The target is a HAD hydrolase-like protein from Corynebacterium, possibly a single domain of it: MARTYKENLPTPLPGVEGMLKTLHDTGIKVGLTTGFAREIVDIIVTSMGWDNGIIDTVVAGDEVEHGRPEPAQILAVVEKLGVTDKSTVISSGDTEADVRSAQAAGVTSVGVLTGHLTREQFKSLGADHILDSSAKLLDIVGK

The starting design is a minibinder of 87 residues: VPPLLSAAELLAALLSIFAAFRRGEITAEQARELLRPAFARSRESGEDRYEDAIGDLWPYEDDDGNRNVYLRFSIVVVLPRNARAAQ

Folding the sequences together gives this model.
């Protein structure tokens, strides 16, 4: 029985794909940052069907000199999307490094509870928002 | 000295770990522990990037015993205020 590597690829967290579709449909721009090198992230993005414009840009790990907690990947998204006012930028992730990266970039930081960190740990880090999941980003986008 | 894994070879190694996890052959913790040596043998590890990439992957078994490997990419959203100001 042939095993397709698609069946073993990682999948988005529940509700994230629906959230991304809603952002796209409302004209809100989306960037992804990842530790994966460009070649691997392109395979993953294509396998999810996210090469259809639902994601406006992706910044791979090998495209910056230093990853999280350094701000370089977020700043690359900001530049690629032509952002002039960083107060319009929200960056979310489930690690300490994600919050620190957003803070260093000077953008709104969102800690999400899908990883190892607790709400209290994100409060201690000074995250601007804490959400149960990235799928809940719509809860803060209209504000 | 054996050559470092290509991106395709690294992906195949990762998928093998994920398949073993999904089949119940290893625990989520064991799957997470196997990610690091797989990345260390790859070209991605030659730039000291693999900890960030490992952090994007989450082998997880829920309370009902369902096994998934989740992607945890960081998501950056740009509110339309810039776009509305331009319109």
């Amino acid at each position: 029985m042939a095993r397709t590597y698609k069946e073993n690829l990682p999948t988005p967290l529940p509700g994230v794909e629906g959230m991304l579709k809603t952002l796209h449909d409302t004209g809100i721009k989306v960037g992804l940052t990842t530790g994966f090198a460009r070649e691997i992230v392109d395979i993953i993005v294509t396998s999810m069907g996210w090469d259809n414009g639902i994601i406006d840009t992706v910044v791979a790990g090998d495209e910056v000199e230093h990853g999280r907690p350094e701000p370089a990947q977020i700043l690359a998204v900001v530049e690629k999307l032509g952002v002039t006012d960083k107060s319009t930028v929200i960056s979310s992730g489930d690690t300490e490094a994600d919050v620190r990266s957003a803070q260093a970039a000077g953008v709104t930081s969102v800690g999400v509870l899908t990883g190892h960190l607790t709400r209290e740990q994100f409060k201690s880090l000074g995250a601007d928002h804490i959400l149960d999941s990235s799928a809940k980003l719509l809860d803060i986008v209209g504000k | 000295v054996p050559p470092l894994l290509s991106a395709a070879e690294l992906l195949a190694a990762l998928l093998s770990i994920f398949a073993a996890f999904r089949r119940g052959e290893i625990t989520a913790e064991q799957a997470r522990e196997l990610l690091r040596p797989a990345f260390a043998r790859s070209r991605e590890s030659g730039e000291d990037r693999y900890e960030d990439a490992i952090g994007d992957l989450w082998p997880y078994e829920d309370d009902d015993g369902n096994r998934n490997v989740y992607l945890r990419f960081s998501i950056v959203v740009v509110l339309p205020r810039n776009a509305r100001a331009a319109q």

In the starting complex, the binder's helices lie against the target around N8, F36 and R68. Binder residues 69 to 79 run along the target in an extended chain, making backbone hydrogen bonds to its T11, K29, G31, T33, T88, I90 and S92. All structures and binding changes here come from a model's predictions, and none is measured. Each trial mutates the baseline, meaning the best binder so far.

Binder F39 rests against target F36, and binder D52 hydrogen-bonds with target R68. What does F39→W + D52→L do?

Predicted affinity falls. W39 still meets target F36, while L52 lies against target R68 without the hydrogen bonds. Removing a negative charge beside an arginine is a plausible cause, though the bulkier ring may also contribute. The baseline stays.

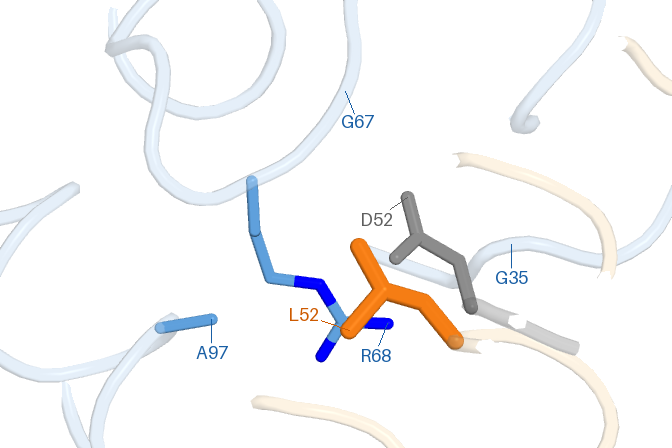
D52→L near target G67 and R68, with the old side chain in gray, the new one in orange and target residues in blue. These views use one predicted model apiece and draw its polar contacts as dashes; the text follows the consensus of the predictions, so the two can differ.

Binder A7 touches target E39 and I40, and binder Y70 covers target L13 and P14. How does A7→N + Y70→M fare?

Predicted affinity holds steady, and neither mutation is kept. N7 adds a hydrogen bond to target E39, while M70 reaches only target L13. Either both changes matter little or they offset each other.

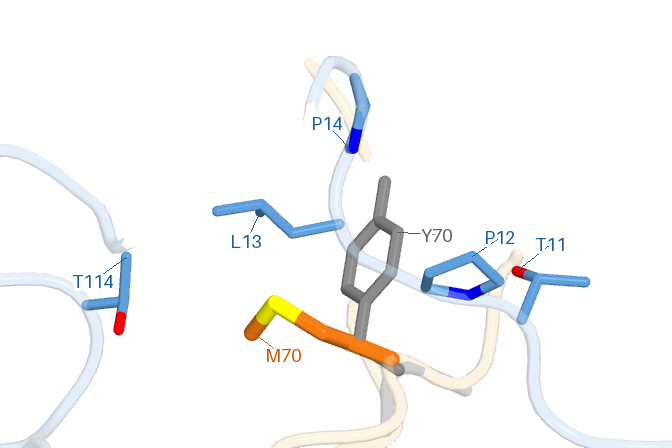
Y70→M beside target P12, L13 and P14.

Binder I75 contacts target L137 and bonds through its backbone to target S92, while binder R81 grazes target D85 and T88. What follows from I75→S + R81→Y?

Predicted affinity falls steeply, and the pair is rejected. The model cannot place this binder with confidence, so there are no new contacts to read. Since R81 contributes so little contact, the likelier cause is putting a small polar serine where isoleucine meets a hydrophobic surface.

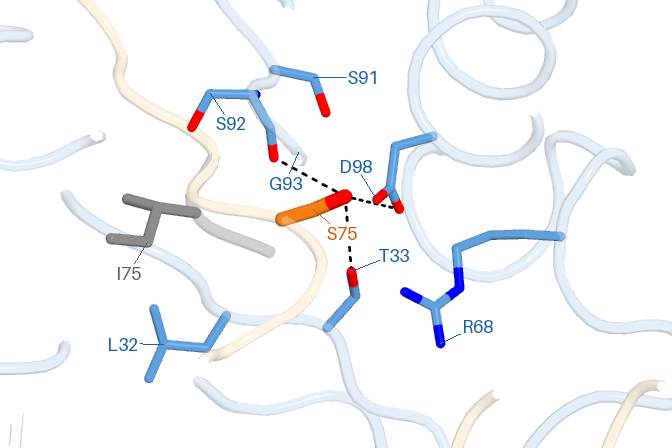
I75→S with target L32, T33 and S92.

Binder R22 hydrogen-bonds to the backbone of target N8 and L9, and Y70 again lies on target L13 and P14. What about R22→Q + Y70→V?

The result is a fall in predicted affinity, so the baseline stands. The shorter Q22 only brushes target N8, and V70 loses target P14. M70 also lost that contact without an evident cost, which points toward R22, although valine may suit position 70 less well than methionine.

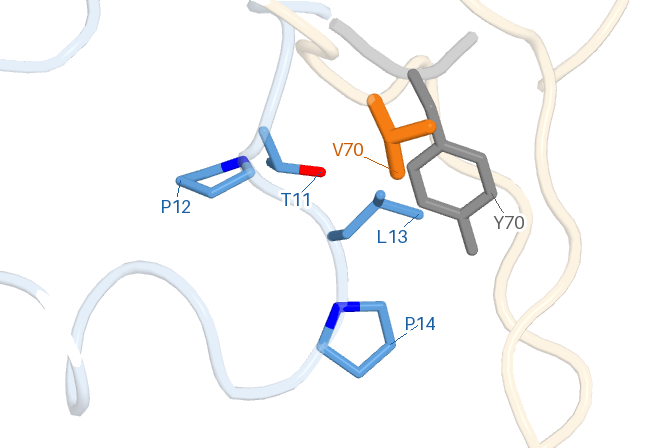
Y70→V beside target L13 and P14.

Binder A85 and A86, near the chain's end, make no steady contact with the target. What happens with A85→I + A86→L?

Predicted affinity rises, and this becomes the baseline. I85 settles against target I90 and T108. L86 contacts target I140, V141 and G142, and its backbone bonds to target H129 and I140. Binder R84 also gains a backbone bond to target G142. The larger hydrophobic side chains appear to fasten a loose tail, though their shares cannot be separated.

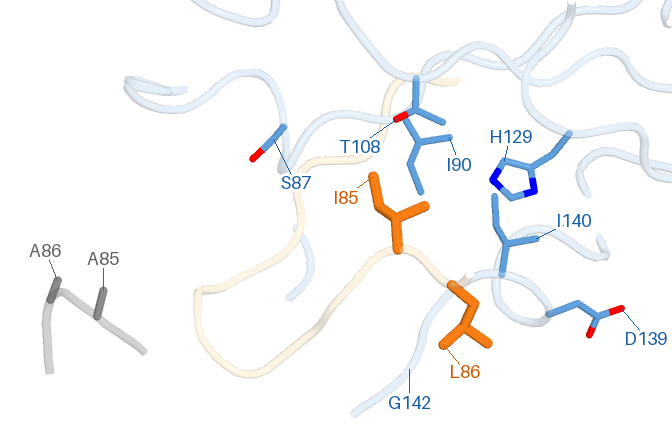
A85→I + A86→L near target I90, T108, H129 and I140, with the old binder laid onto the new pose.

Binder S74 hydrogen-bonds to target R68 and D98, and through its backbone to target T33. A7 still touches target E39 and I40. How does A7→N + S74→P compare?

Predicted affinity rises, and both mutations are carried forward. N7 bonds to target E39, and P74 keeps the backbone bond to target T33 while resting against target R68. Since N7 brought no net gain earlier, proline is the likelier contributor, perhaps by stiffening the loop in its bound shape.

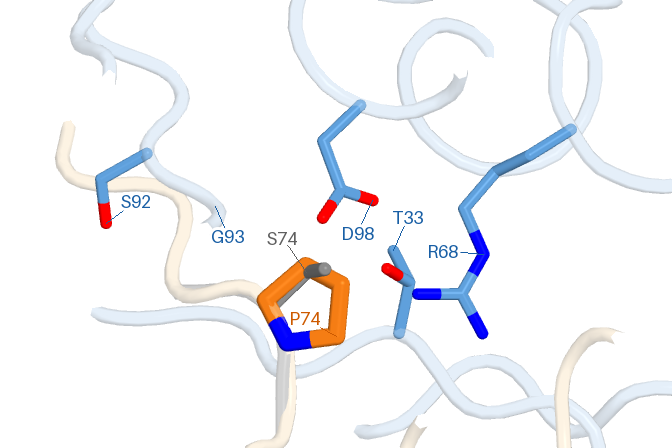
S74→P among target T33, R68 and D98.

Binder L15 lies against target Y5, N8 and L9, and binder L57 against target P10 and F36. What is the effect of L15→H + L57→Y?

A large fall in predicted affinity rules out the pair. H15 retains only target N8, while Y57 keeps its contacts and adds target I44. Lost hydrophobic contact at 15 or crowding by a polar-tipped ring at 57 could each be responsible.

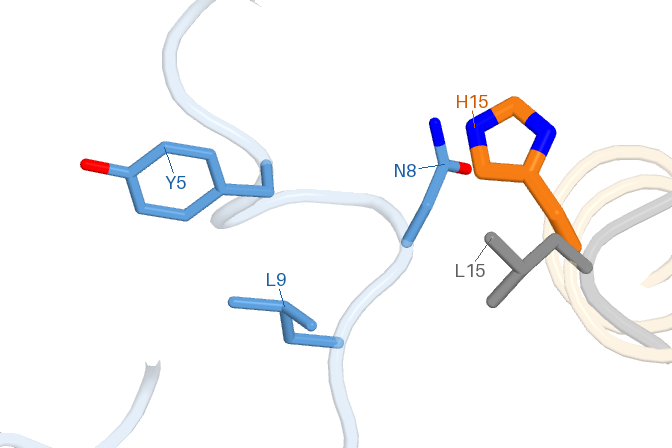
L15→H beside target Y5, N8 and L9.

Binder L71 sits among target P10, T11, I44 and M48, and R84 makes its backbone bond to target G142. Where does L71→F + R84→H lead?

Predicted affinity is essentially unchanged, as is the baseline. H84 adds contacts with target G142 and K143. F71 reaches target F36 and V41, but binder F73 loses those same partners, suggesting that the new ring merely takes over its neighbor's space.

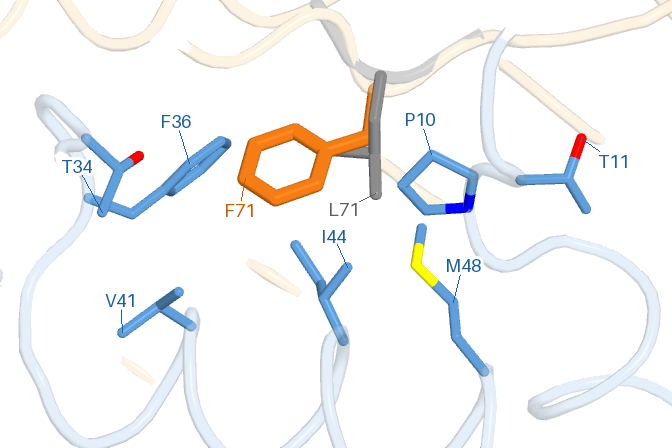
L71→F among target P10, F36, V41, I44 and M48.

Binder A83 only skims target V141, G142 and K143, while L15 has its contacts with target Y5, N8 and L9. What comes of L15→M + A83→L?

Neither is adopted, as predicted affinity stays level. M15, similarly hydrophobic, preserves all of leucine's partners. L83 lies against target I28, V141 and K143, but this extra contact brings no evident benefit.

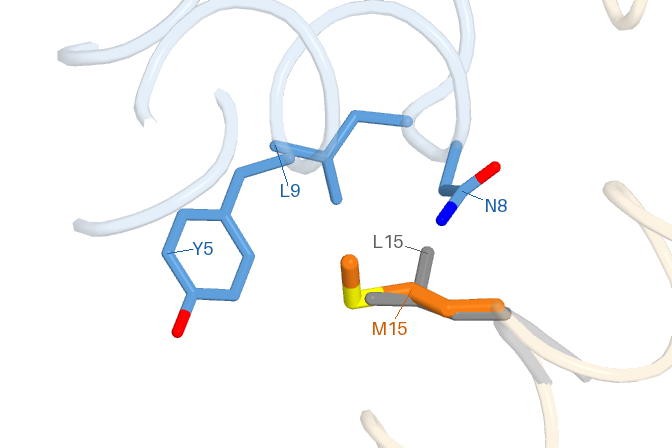
L15→M beside target Y5, N8 and L9.

With binder F39 on target F36 and A83 skimming the target's last residues, how does F39→Q + A83→L turn out?

Predicted affinity falls, and the baseline remains. L83 makes the same contacts as in the previous, neutral trial, whereas Q39 has no steady partner. That implicates position 39, where a polar amide probably cannot replace the contact between aromatic rings.

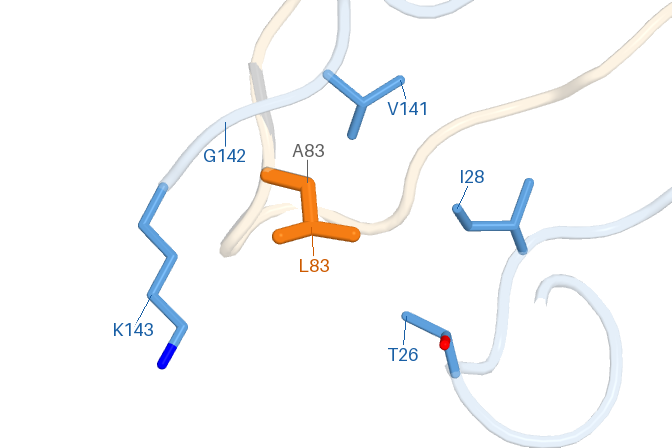
A83→L near target I28, V141 and K143.

Binder A8 has no steady target contact, and binder V76 touches target V77 while pairing its backbone with target G31. What does A8→R + V76→I bring?

There is no appreciable change in predicted affinity, and the pair is set aside. R8 forms a salt bridge with target E39, and I76 adds target T33 and S91. Surface salt bridges often gain little because water competes for the charges, and isoleucine preserves valine's strand-friendly branching.

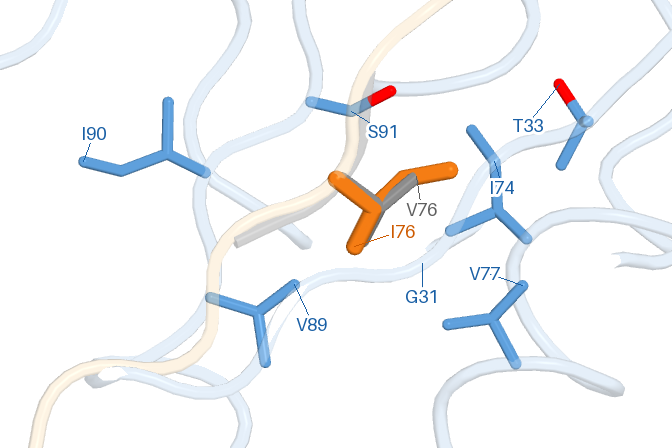
V76→I among target G31, T33, V77 and S91.

Binder F73 nestles among target L32, T34, F36, V41 and I44, and binder N82 brushes target G142 and K143. What happens with F73→N + N82→Q?

Predicted affinity hardly moves, and the baseline is retained. N73 trades all that packing for a hydrogen bond to the backbone of target T33, while Q82 just grazes target K143. The contacts do not explain why losing the ring costs so little.

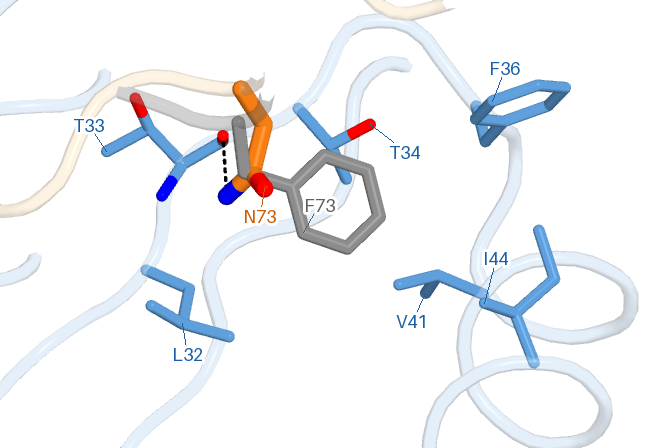
F73→N among target L32, T33, F36, V41 and I44.

Binder F39 and L57 both touch target F36, and L57 also meets target P10. How does F39→K + L57→F fare?

Predicted affinity falls sharply, so both are discarded. K39 makes no steady contact, while F57 keeps leucine's partners. A charged side chain probably suits target F36 poorly. This is also the second large fall with a ring at 57, hinting at limited room there.

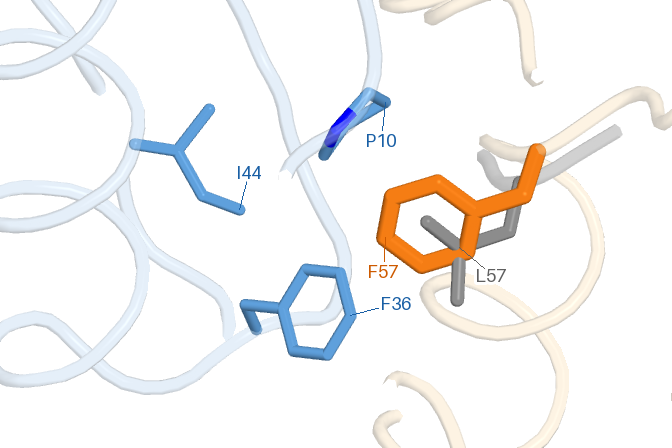
L57→F beside target P10, F36 and I44.

Binder R49 touches target G61 and bonds to the backbone of target V64 and E65. L15 rests on target Y5, N8 and L9. What about L15→K + R49→L?

Predicted affinity remains about the same, and neither is kept. L49 retains only target G61, and K15 loses target Y5. Both positions seem tolerant, which shifts suspicion for the earlier L15→H + L57→Y result toward the tyrosine.

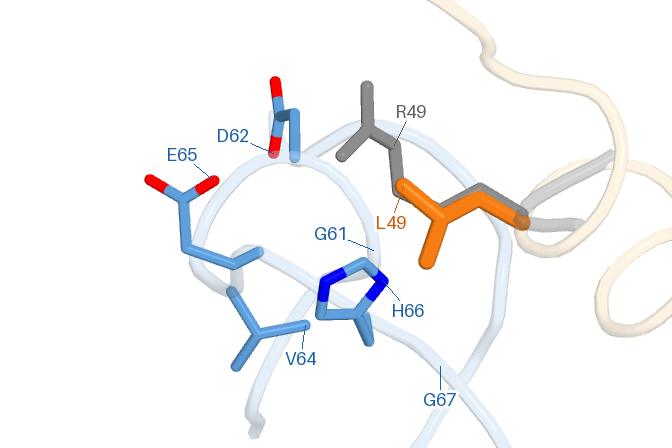
R49→L near target G61, V64 and E65.

Binder R72 forms a salt bridge with target D94, touches target L13 and bonds to the backbone of target T114. Binder E44 grazes target D62. What does E44→D + R72→A do?

The baseline stays, with predicted affinity virtually unaltered. D44 has no steady contact, and A72 only brushes target D94. Binder W58 picks up a bond to the backbone of target T114 and contact with target G115, which may compensate.

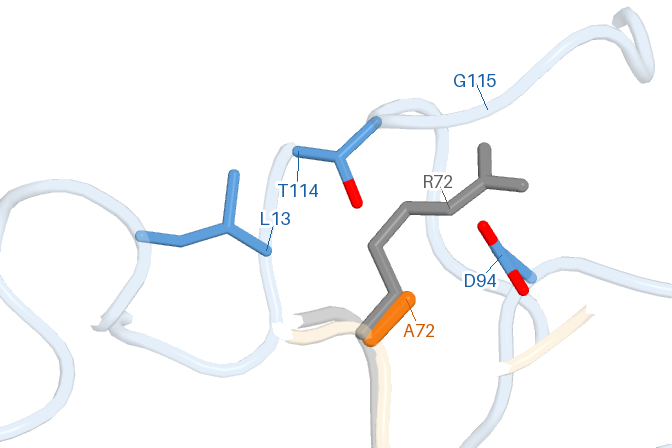
R72→A near target L13, D94 and T114.

Binder F39 lies on target F36, and I75 meets target L137 and S92. What follows from F39→L + I75→V?

Predicted affinity falls a long way, and the pair is dropped. L39 scarcely reaches target F36. V75 keeps its backbone bonds and its contact with target L137, and adds target L32. The weakened contact at 39 is the visible loss, though valine may also fill its space less well.

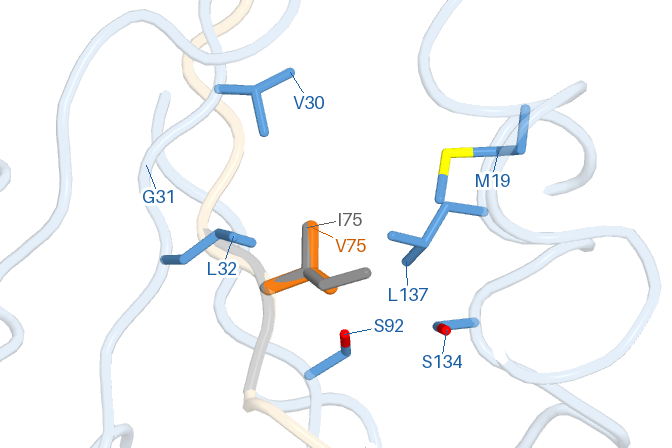
I75→V among target L32, S92 and L137.

In the baseline, binder D52 holds target R68 through hydrogen bonds and a salt bridge, and E44 grazes target D62. How does E44→V + D52→L compare?

A fall in predicted affinity leaves the baseline in place. V44 has no steady contact, and L52 lies against target G67 and R68 without the polar bonds. Position 44 lost its contact harmlessly before, and both trials with L52 fare worse, so the missing aspartate is the likely cause.

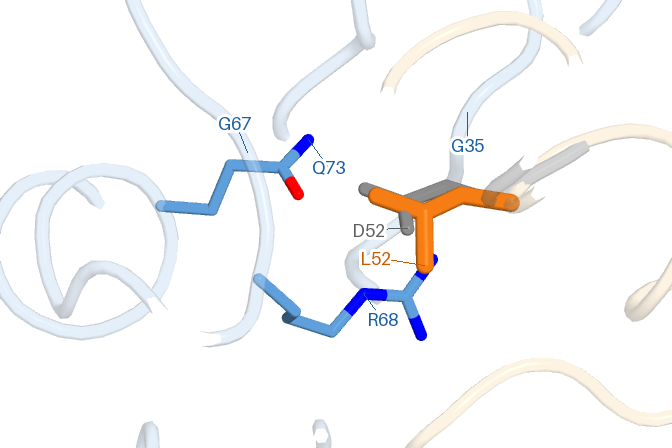
D52→L near target G67 and R68.

The best design overall carries A7→N + S74→P + A85→I + A86→L. Its modelled interface is confident, and its predicted affinity is far above the start's: VPPLLSNAELLAALLSIFAAFRRGEITAEQARELLRPAFARSRESGEDRYEDAIGDLWPYEDDDGNRNVYLRFPIVVVLPRNARILQ

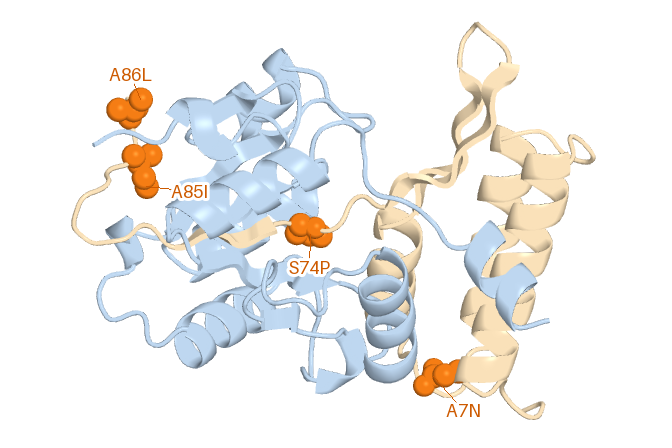
The whole final complex, with the target pale blue, the binder pale orange and side chains that differ from the start as orange spheres.

The predictions favor a binder that keeps its extended backbone paired with the target, with proline at 74 and large hydrophobic side chains at 85 and 86 against target I90, T108 and I140 to G142. They also favor phenylalanine at binder 39 and leucine at 57 around target F36, aspartate at 52 beside target R68, isoleucine at 75 against target L137, and probably arginine at 22 reaching the backbone of target N8 and L9. Because mutations come in pairs, each assignment is an inference.

Binder positions 15, 49, 72 and 73 tolerate some substantial changes, and extra contacts at 8, 76, 83 and 84 bring no clear predicted gain. The changes to avoid are replacing F39, putting an aromatic ring at 57, shrinking I75, and exchanging the charge at 52 for a hydrophobic side chain.